The nanobody covered a surface made largely of β-strands, with adjoining loops, on a bacterial DUF4878 domain-containing protein. Hydrophobic side chains lay there among charged and polar ones.

Target sequence: MAIFMNKKTLFLILAFTFLVSSCGGRLPSTTRSQHLIQHYFKKYAKKYPETIYGQNKLKKVEIENREEIRKHFVSVEAYIVLEDGNLRKIYATLEKKSLGWKFFSWEDATGL

Starting nanobody sequence: EVQLVESGGGLVQAGGSLRLSCVASGITIRNNALAWYRQPPGNERDWVATIFRKMIFYADSVKGRFTVSRDNAKNTLYLQMNSLEPEDTATYYCWDQSNRIWGQGTLVTVSS

The two are predicted to dock like this:
């Protein structure tokens, strides 16, 4: 019991720190998030025509969740449908800059 | 062992309606990405609609006329087709993207 009291205390401290960090900043609207994703993928398709995104343009975007991951950074869980009907799951990271939200990074999470 | 079986196809006059069913066995479809595709005679298979959880997507050619739905208790995917046109003539297939399984298809013929 005593040996593992430090691990329980550390876990509670980490959980508290995580919760405090998660309570920062405003979230981007679903409409703004959709627009940023759509705009990014239009450029991505032109730059990488040999990918599935270049061969089958993005047709629809639905925002499933938005979660602040650190100050001024939001993870957006989104589902997109490509032109051929392929449904893709993505996580897009948006960054709040002085003039608004910008697209920062993304990953394809389909099949996870 | 896993099967998708479509039914409800047939001959219908332009302006009419049909309801297609796709009964799944060997899997539970509740959380799967499910879709309808159609293959017109002599043409490639075209995407029609996708349902995943509460998200529903339609191809532009059928939006407003077709409705996809799911009955989880019956493990069945539906396609309600209204205001049918001769260009809707095709073999209709259900597709489970999560398991990558096709149904065998059901023929819909729309006469003028």
């Amino acid at each position: 019991m005593a040996i593992f009291m430090n691990k329980k205390t550390l876990f509670l401290i980490l959980a508290f720190t995580f919760l405090v960090s998660s309570c920062g900043g405003r979230l981007p609207s679903t409409t703004r998030s959709q627009h940023l994703i759509q705009h990014y993928f239009k450029k991505y398709a032109k730059k990488y025509p040999e990918t599935i995104y270049g061969q089958n343009k993005l047709k629809k975007v639905e925002i499933e969740n938005r979660e602040e991951i650190r100050k001024h950074f939001v993870s957006v869980e989104a589902y997109i449908v490509l032109e051929d009907g392929n449904l893709r799951k993505i996580y897009a990271t948006l960054e709040k800059k002085s003039l608004g939200w910008k697209f920062f990074s993304w990953e394809d999470a389909t099949g996870l | 062992e896993v099967q998708l079986v479509e039914s409800g196809g047939g001959l219908v006059q332009a302006g009419g309606s049909l309801r297609l069913s796709c009964v799944a066995s060997g899997i539970t479809i509740r959380n799967n990405a499910l879709a309808w595709y159609r293959q017109p005679p002599g043409n490639e298979r075209d995407w029609v609609a996708t349902i995943f959880r509460k998200m529903i997507f339609y191809a532009d050619s059928v939006k407003g006329r077709f409705t996809v739905s799911r009955d989880n208790a019956k493990n069945t995917l539906y396609l309600q087709m209204n205001s049918l046109e001769p260009e809707d003539t095709a073999t209709y297939y259900c597709w489970d993207q999560s398991n990558r399984i096709w149904g065998q298809g059901t023929l819909v013929t729309v006469s003028s």

All structures and binding outcomes described here came from computation, not experiment. Residues are numbered sequentially along each chain, not by an antibody scheme.

The target's strands presented Y79, V81 and L87, along with K59, K60 and E62. The starting binder met them mainly through CDR2, with Q97 contributing from CDR3. In its framework, Y37 hydrogen-bonded to the backbone of target D84, W47 lay against target V81, D84 and G85, and D60 formed a salt bridge with target K59. Each variant changed the binder and was compared with the parent sequence, the best design up to that point.

## Variant 1: Y58V and Q97A

Weaker binding was computed for Y58V with Q97A. In CDR3, Q97 had rested against target L87 and hydrogen-bonded to its backbone and to target N86, whereas Y58 in CDR2 only grazed target K60. Alanine cannot make those side-chain hydrogen bonds, so Q97A was the likelier cause. However, the changes were not separated and the variant could not be placed reliably on the target. Neither was kept.

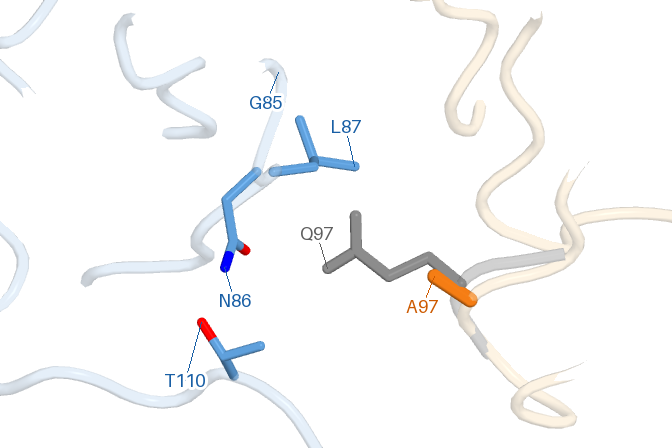
Q97A overlaid on the parent's pose near target G85, N86, L87 and T110, with the old side chain gray, the new one orange and target residues blue. Dashes in these pictures mark polar contacts in a single prediction; only those that persist from model to model count as bonds in the text.

## Variant 2: R53K and M55L

In the variant carrying R53K and M55L, both in CDR2, predicted recognition of the target was intact. Leucine preserved methionine's packing against target E62 and Y79, as a similarly sized hydrophobic residue might. The shorter lysine lost arginine's salt bridge to target E64 and merely brushed target Y79, suggesting that the bridge was dispensable. The parent sequence stayed.

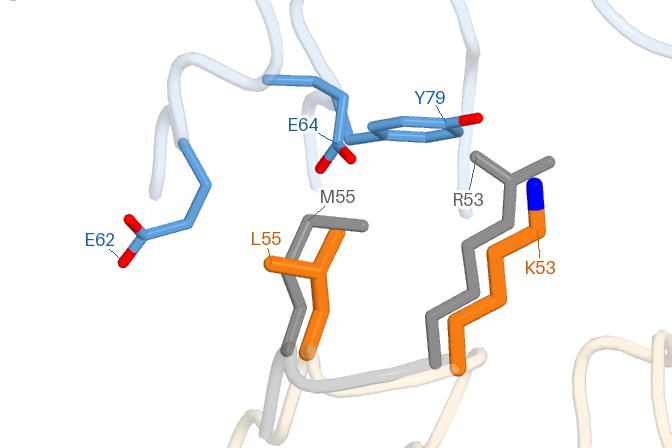
R53K and M55L beside target E62, E64 and Y79.

## Variant 3: T28S

T28S likely left complex formation unaffected. Neither threonine nor serine at this CDR1 position made lasting contact with the target, so removing a methyl group had little to disturb. The change was not adopted.

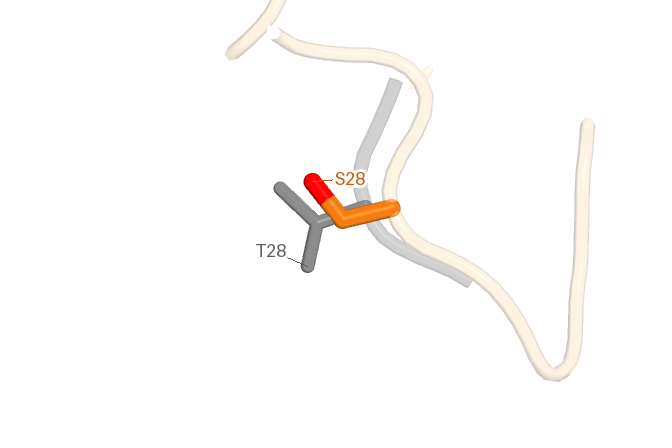
T28S, with no target residue close enough to be drawn.

## Variant 4: F57I

When F57I was introduced into the parent sequence, predicted binding improved. In CDR2, F57 had lain against target K60, E62, V81 and L87, and isoleucine retained only K60. Meanwhile, binder M55 exchanged its contact with target Y79 for one with V81. Removing the ring may have let neighboring side chains settle more comfortably, a reminder that more contacts need not mean a better fit. F57I was carried forward.

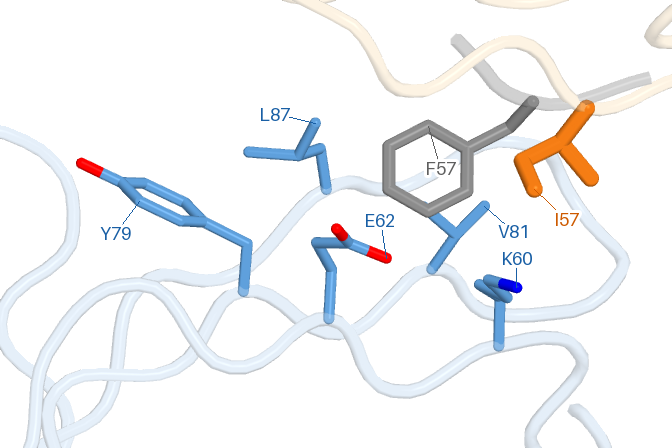
F57I among target K60, E62, Y79, V81 and L87.

## Variant 5: N31F and F52Y

The main point about N31F with F52Y was that the pair weakened the modelled interaction. Position 31 in CDR1 had no stable contact before or after, and tyrosine at 52 in CDR2 met target Y79 and L87 just as phenylalanine had. The binder nevertheless shifted: its Y37 traded the backbone hydrogen bond with target D84 for bonds to L82 and G85, and its W47 left target D84 and G85. This rearrangement may have been costly, but could not be assigned to either change. Both were discarded.

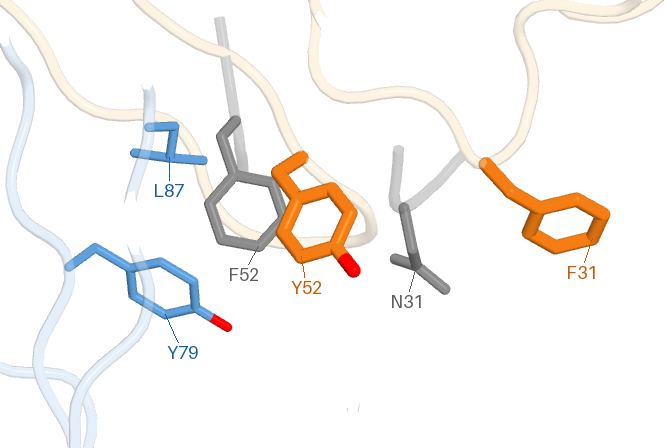
The N31F and F52Y variant, with target Y79 and L87.

## Variant 6: F52Y

For the binder in complex with the target, F52Y alone was predicted to reduce affinity. The ring still lay against target Y79 and L87, and binder A33 gained contact with L87, so the contacts did not explain the decline. The added hydroxyl may have shed water without finding a partner in this particular setting. The parent sequence was retained.

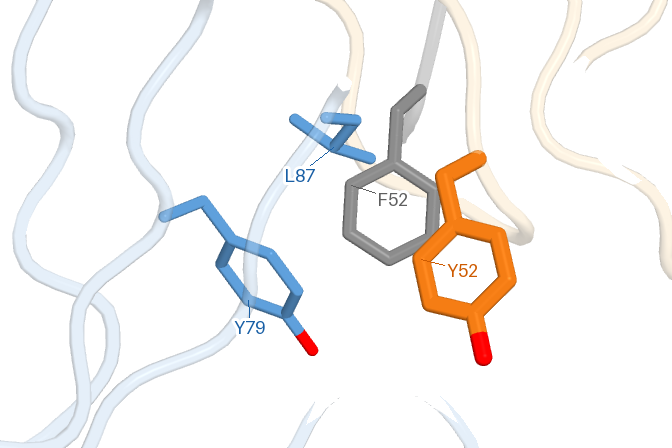
F52Y next to target Y79 and L87.

## Variant 7: A33V and Y58F

Tighter binding was computed for A33V with Y58F. In CDR1, alanine had scarcely reached target L87, whereas the larger valine packed against it. Position 58 only skimmed target K59 with either ring. Elsewhere, binder T50 gained a hydrogen bond to the backbone of target G85, and binder Q97 lost its packing against L87. Better hydrophobic filling by valine was a plausible explanation, although it was not tested alone. Both changes entered the parent sequence.

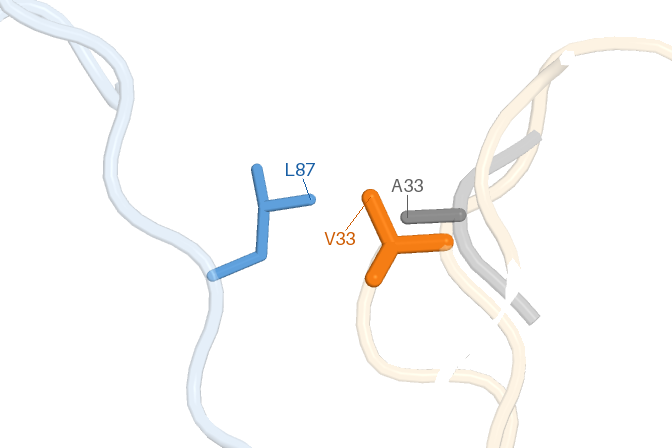
A33V beside target L87.

## Variant 8: I57L and F58W

With I57L and F58W, predicted recognition of the target was much poorer. Binder I57 had by now rested against target K60 and V81, while F58 hardly touched target K59. Leucine branches farther from the backbone than isoleucine, and tryptophan is bulkier than phenylalanine, so either could have upset the fit of CDR2. No dependable model of the complex emerged to distinguish them, and neither was kept.

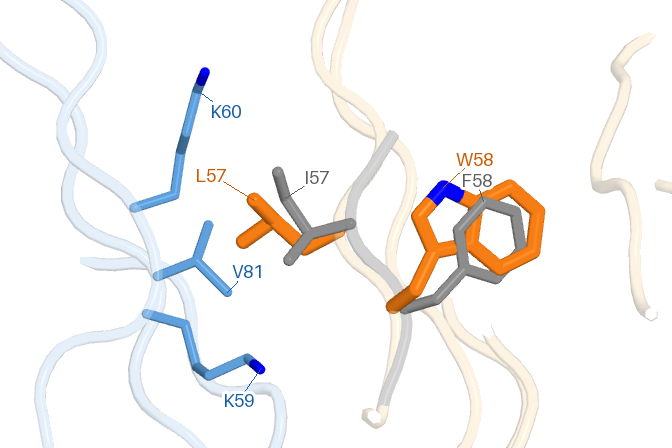
The I57L and F58W variant overlaid on the parent's pose near target K59, K60 and V81.

## Variant 9: F52W and R100W

F52W with R100W likely disfavored complex formation, and strongly so. Binder F52 had fitted against target Y79 and L87, where tryptophan's double ring may have been too large. R100 in CDR3 had no persistent target contact, but could have mattered to the loop's shape. The variant's position on the target was uncertain, leaving both explanations open. The parent sequence stood.

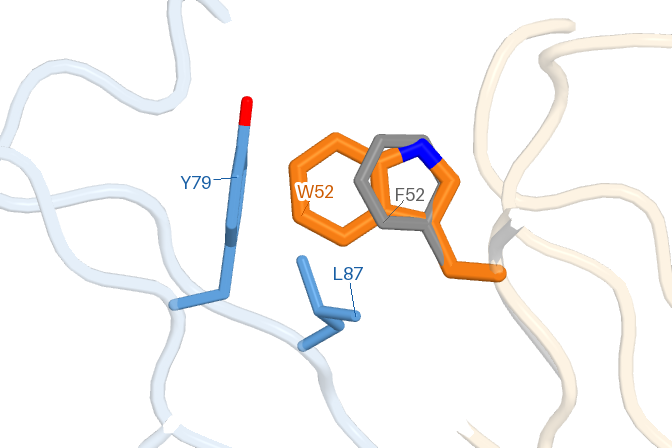
F52W overlaid on the parent's pose near target Y79 and L87.

## Variant 10: F52H

Introducing F52H into the parent sequence weakened predicted binding. Histidine kept phenylalanine's contacts with target Y79 and L87, but its smaller, more polar ring was probably a poorer match for these largely hydrophobic partners. It was not retained.

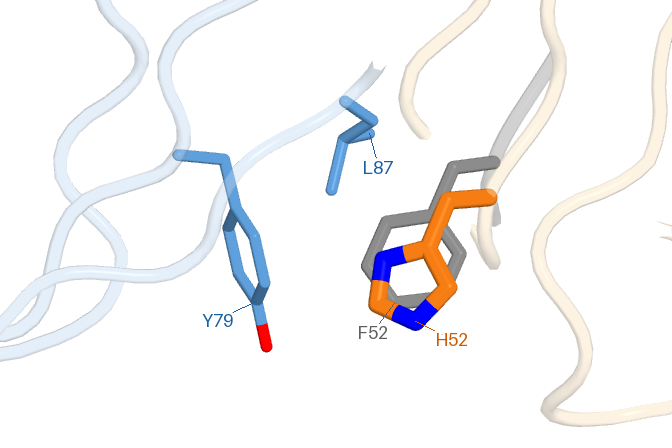
F52H against target Y79 and L87.

## Variant 11: F52L and F58D

Together, F52L and F58D greatly weakened the modelled interaction. Leucine at 52 reached target Y79 but no longer L87. Position 58 went from slight contact to a backbone hydrogen bond with target K59, yet binder T50 lost its bond to target G85, and binder M55 lost contact with target V81 and L87. Binder D60 also came near the like-charged target E83. Thinner hydrophobic coverage and charge repulsion probably outweighed the new bond, and both changes were dropped.

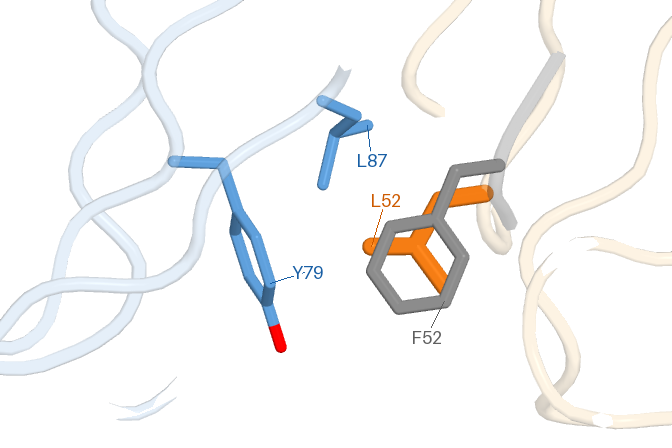
F52L near target Y79 and L87.

## Variant 12: T50N and R100H

T50N with R100H was predicted to reduce affinity sharply. In CDR2, T50 had hydrogen-bonded to the backbone of target G85. Asparagine can also form such bonds, but its different reach may not have suited the site. Binder R100, although lacking a stable contact, was replaced too, and no trustworthy binding arrangement was found, so the cause remained unresolved. Neither change was adopted.

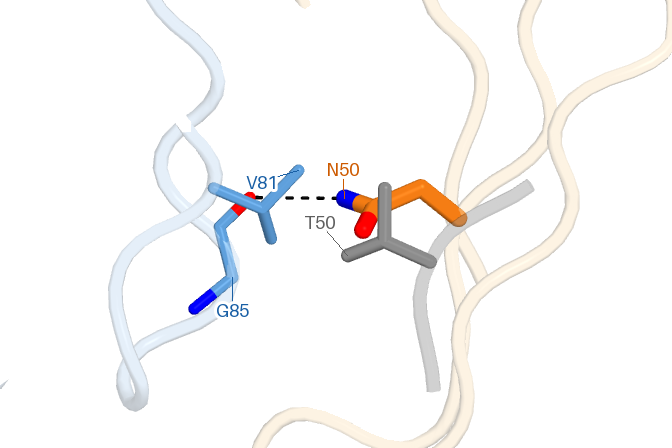
T50N near target V81 and G85.

## Variant 13: R53K and I57D

Much weaker binding was computed for R53K with I57D. Lysine again gave up the salt bridge to target E64 and only grazed target Y79. Aspartate at 57 kept contact with target K60 and formed a salt bridge with K59, but lost V81. Binder T50 gained packing on target L87 and binder F58 a backbone bond to K59, while binder W47 left target E83.

Since R53K had been tolerated in variant 2, suspicion fell on I57D. An exposed salt bridge may have been poor compensation for placing a charge beside a hydrophobic patch. The parent sequence remained.

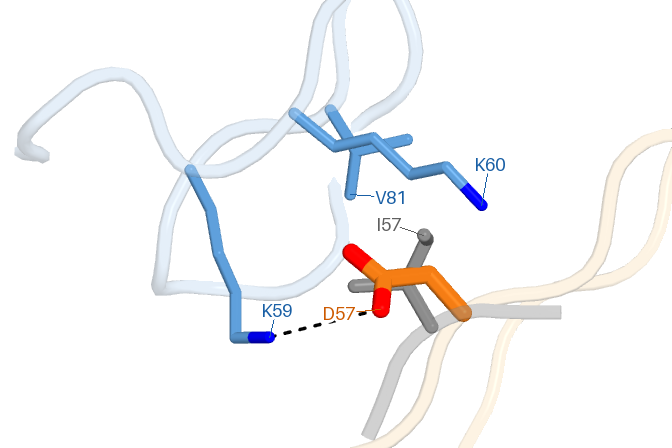
I57D beside target K59, K60 and V81.

## Variant 14: R53L and R100G

In the R53L and R100G variant, predicted recognition was far poorer, and the binder could not be positioned with confidence. Leucine could not reproduce R53's salt bridge to target E64, but that loss had been tolerated before. Glycine may have loosened CDR3, even though R100 had no steady partner on the target. Every variant replacing R100 fared badly, hinting at an indirect role, although each carried another change. Both changes were set aside.

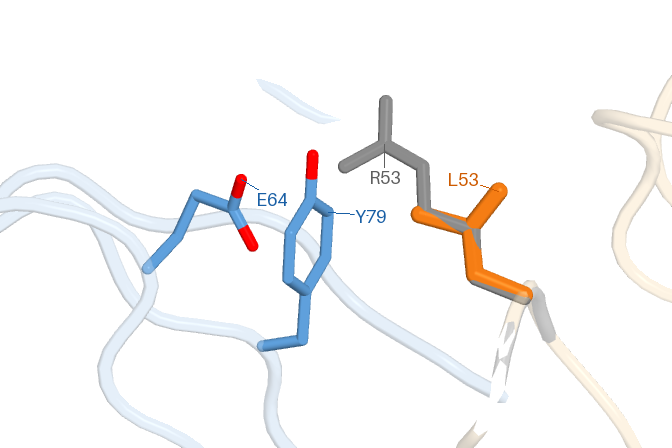
R53L overlaid on the parent's pose near target E64 and Y79.

## Variant 15: S98N

S98N likely made little difference to complex formation. Although next to binder Q97 in CDR3, this position engaged the target stably with neither polar side chain. Serine was retained.

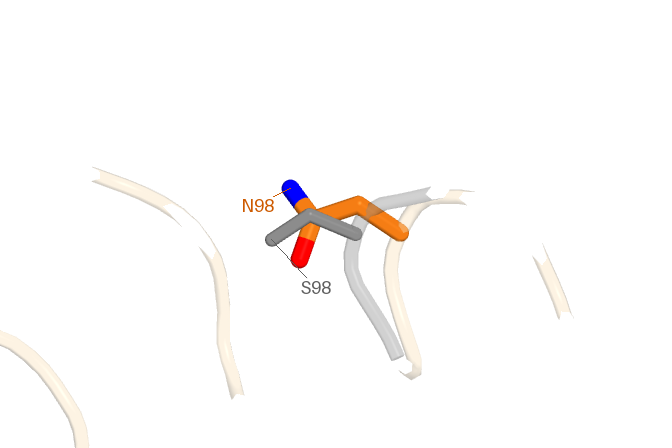
S98N, with no target residue near enough to be shown.

## Variant 16: I56K

When I56K was introduced, predicted binding weakened. Neither residue made sustained contact with the target, so the interface offered no direct explanation. Isoleucine may have supported the CDR2 conformation that presented its neighbors at 55 and 57. The change was not kept.

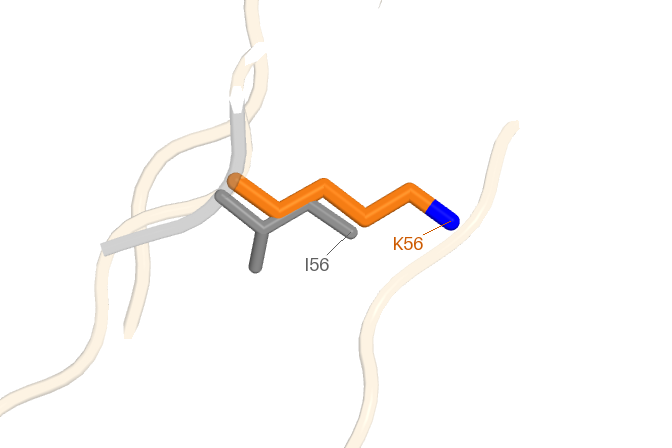
I56K, with no target residue within drawing distance.

## Variant 17: F52Y and M55F

F52Y with M55F greatly strengthened the modelled interaction. Binder M55 had touched target E62, V81 and L87, and phenylalanine extended this coverage to K60 and Y79. Tyrosine at 52 preserved the contacts with target Y79 and L87, and binder T50 gained packing on L87. The improvement came although binder W47 left target V81 and E83, and binder R53 lost its E64 salt bridge and approached the like-charged target K89.

The broad ring at 55 probably drove the gain, since F52Y had been unfavorable in an earlier parent. M55F was never tested alone, however, and the two rings may have cooperated. Both were carried forward.

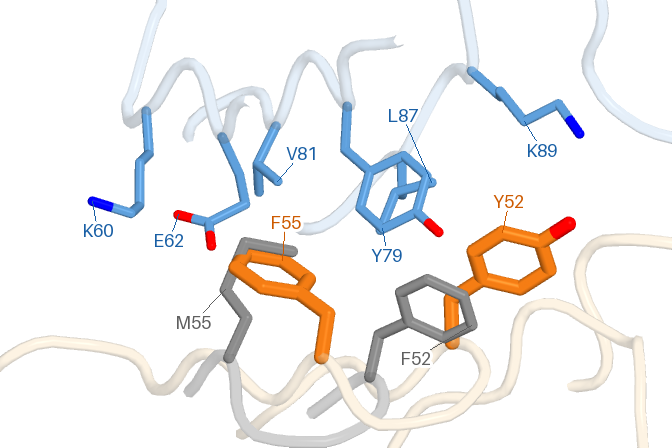
F52Y and M55F among target K60, E62, Y79, V81, L87 and K89.

## The resulting design

Variant 17 was the best overall, combining A33V, F52Y, M55F, F57I and Y58F. Its interface was modelled with confidence, and its predicted binding was far better than that of the starting nanobody.

Final sequence: EVQLVESGGGLVQAGGSLRLSCVASGITIRNNVLAWYRQPPGNERDWVATIYRKFIIFADSVKGRFTVSRDNAKNTLYLQMNSLEPEDTATYYCWDQSNRIWGQGTLVTVSS

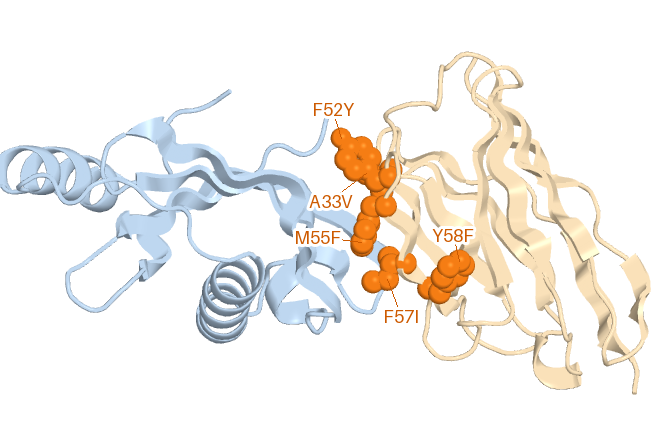
The whole final complex, with the target pale blue, the binder pale orange and side chains that differ from the start as orange spheres.

The predictions favored close hydrophobic coverage of target Y79, V81 and L87. On the binder, that meant valine at 33, a six-membered aromatic ring at 52, phenylalanine at 55 and isoleucine at 57, with tyrosine at 52 succeeding only alongside F55. Around this core, the favored design kept W47 against the target, hydrogen bonds from Y37, T50 and Q97 to the target's D84–L87 stretch, and the salt bridge from D60 to target K59.

The predictions argued against histidine at binder position 52 and lysine at 56. Less certainly, because the changes came in pairs, they discouraged leucine or tryptophan at 52, leucine or aspartate at 57, and replacement of T50, Q97 or R100. Overall, they favored well-fitted packing over additional charge pairs.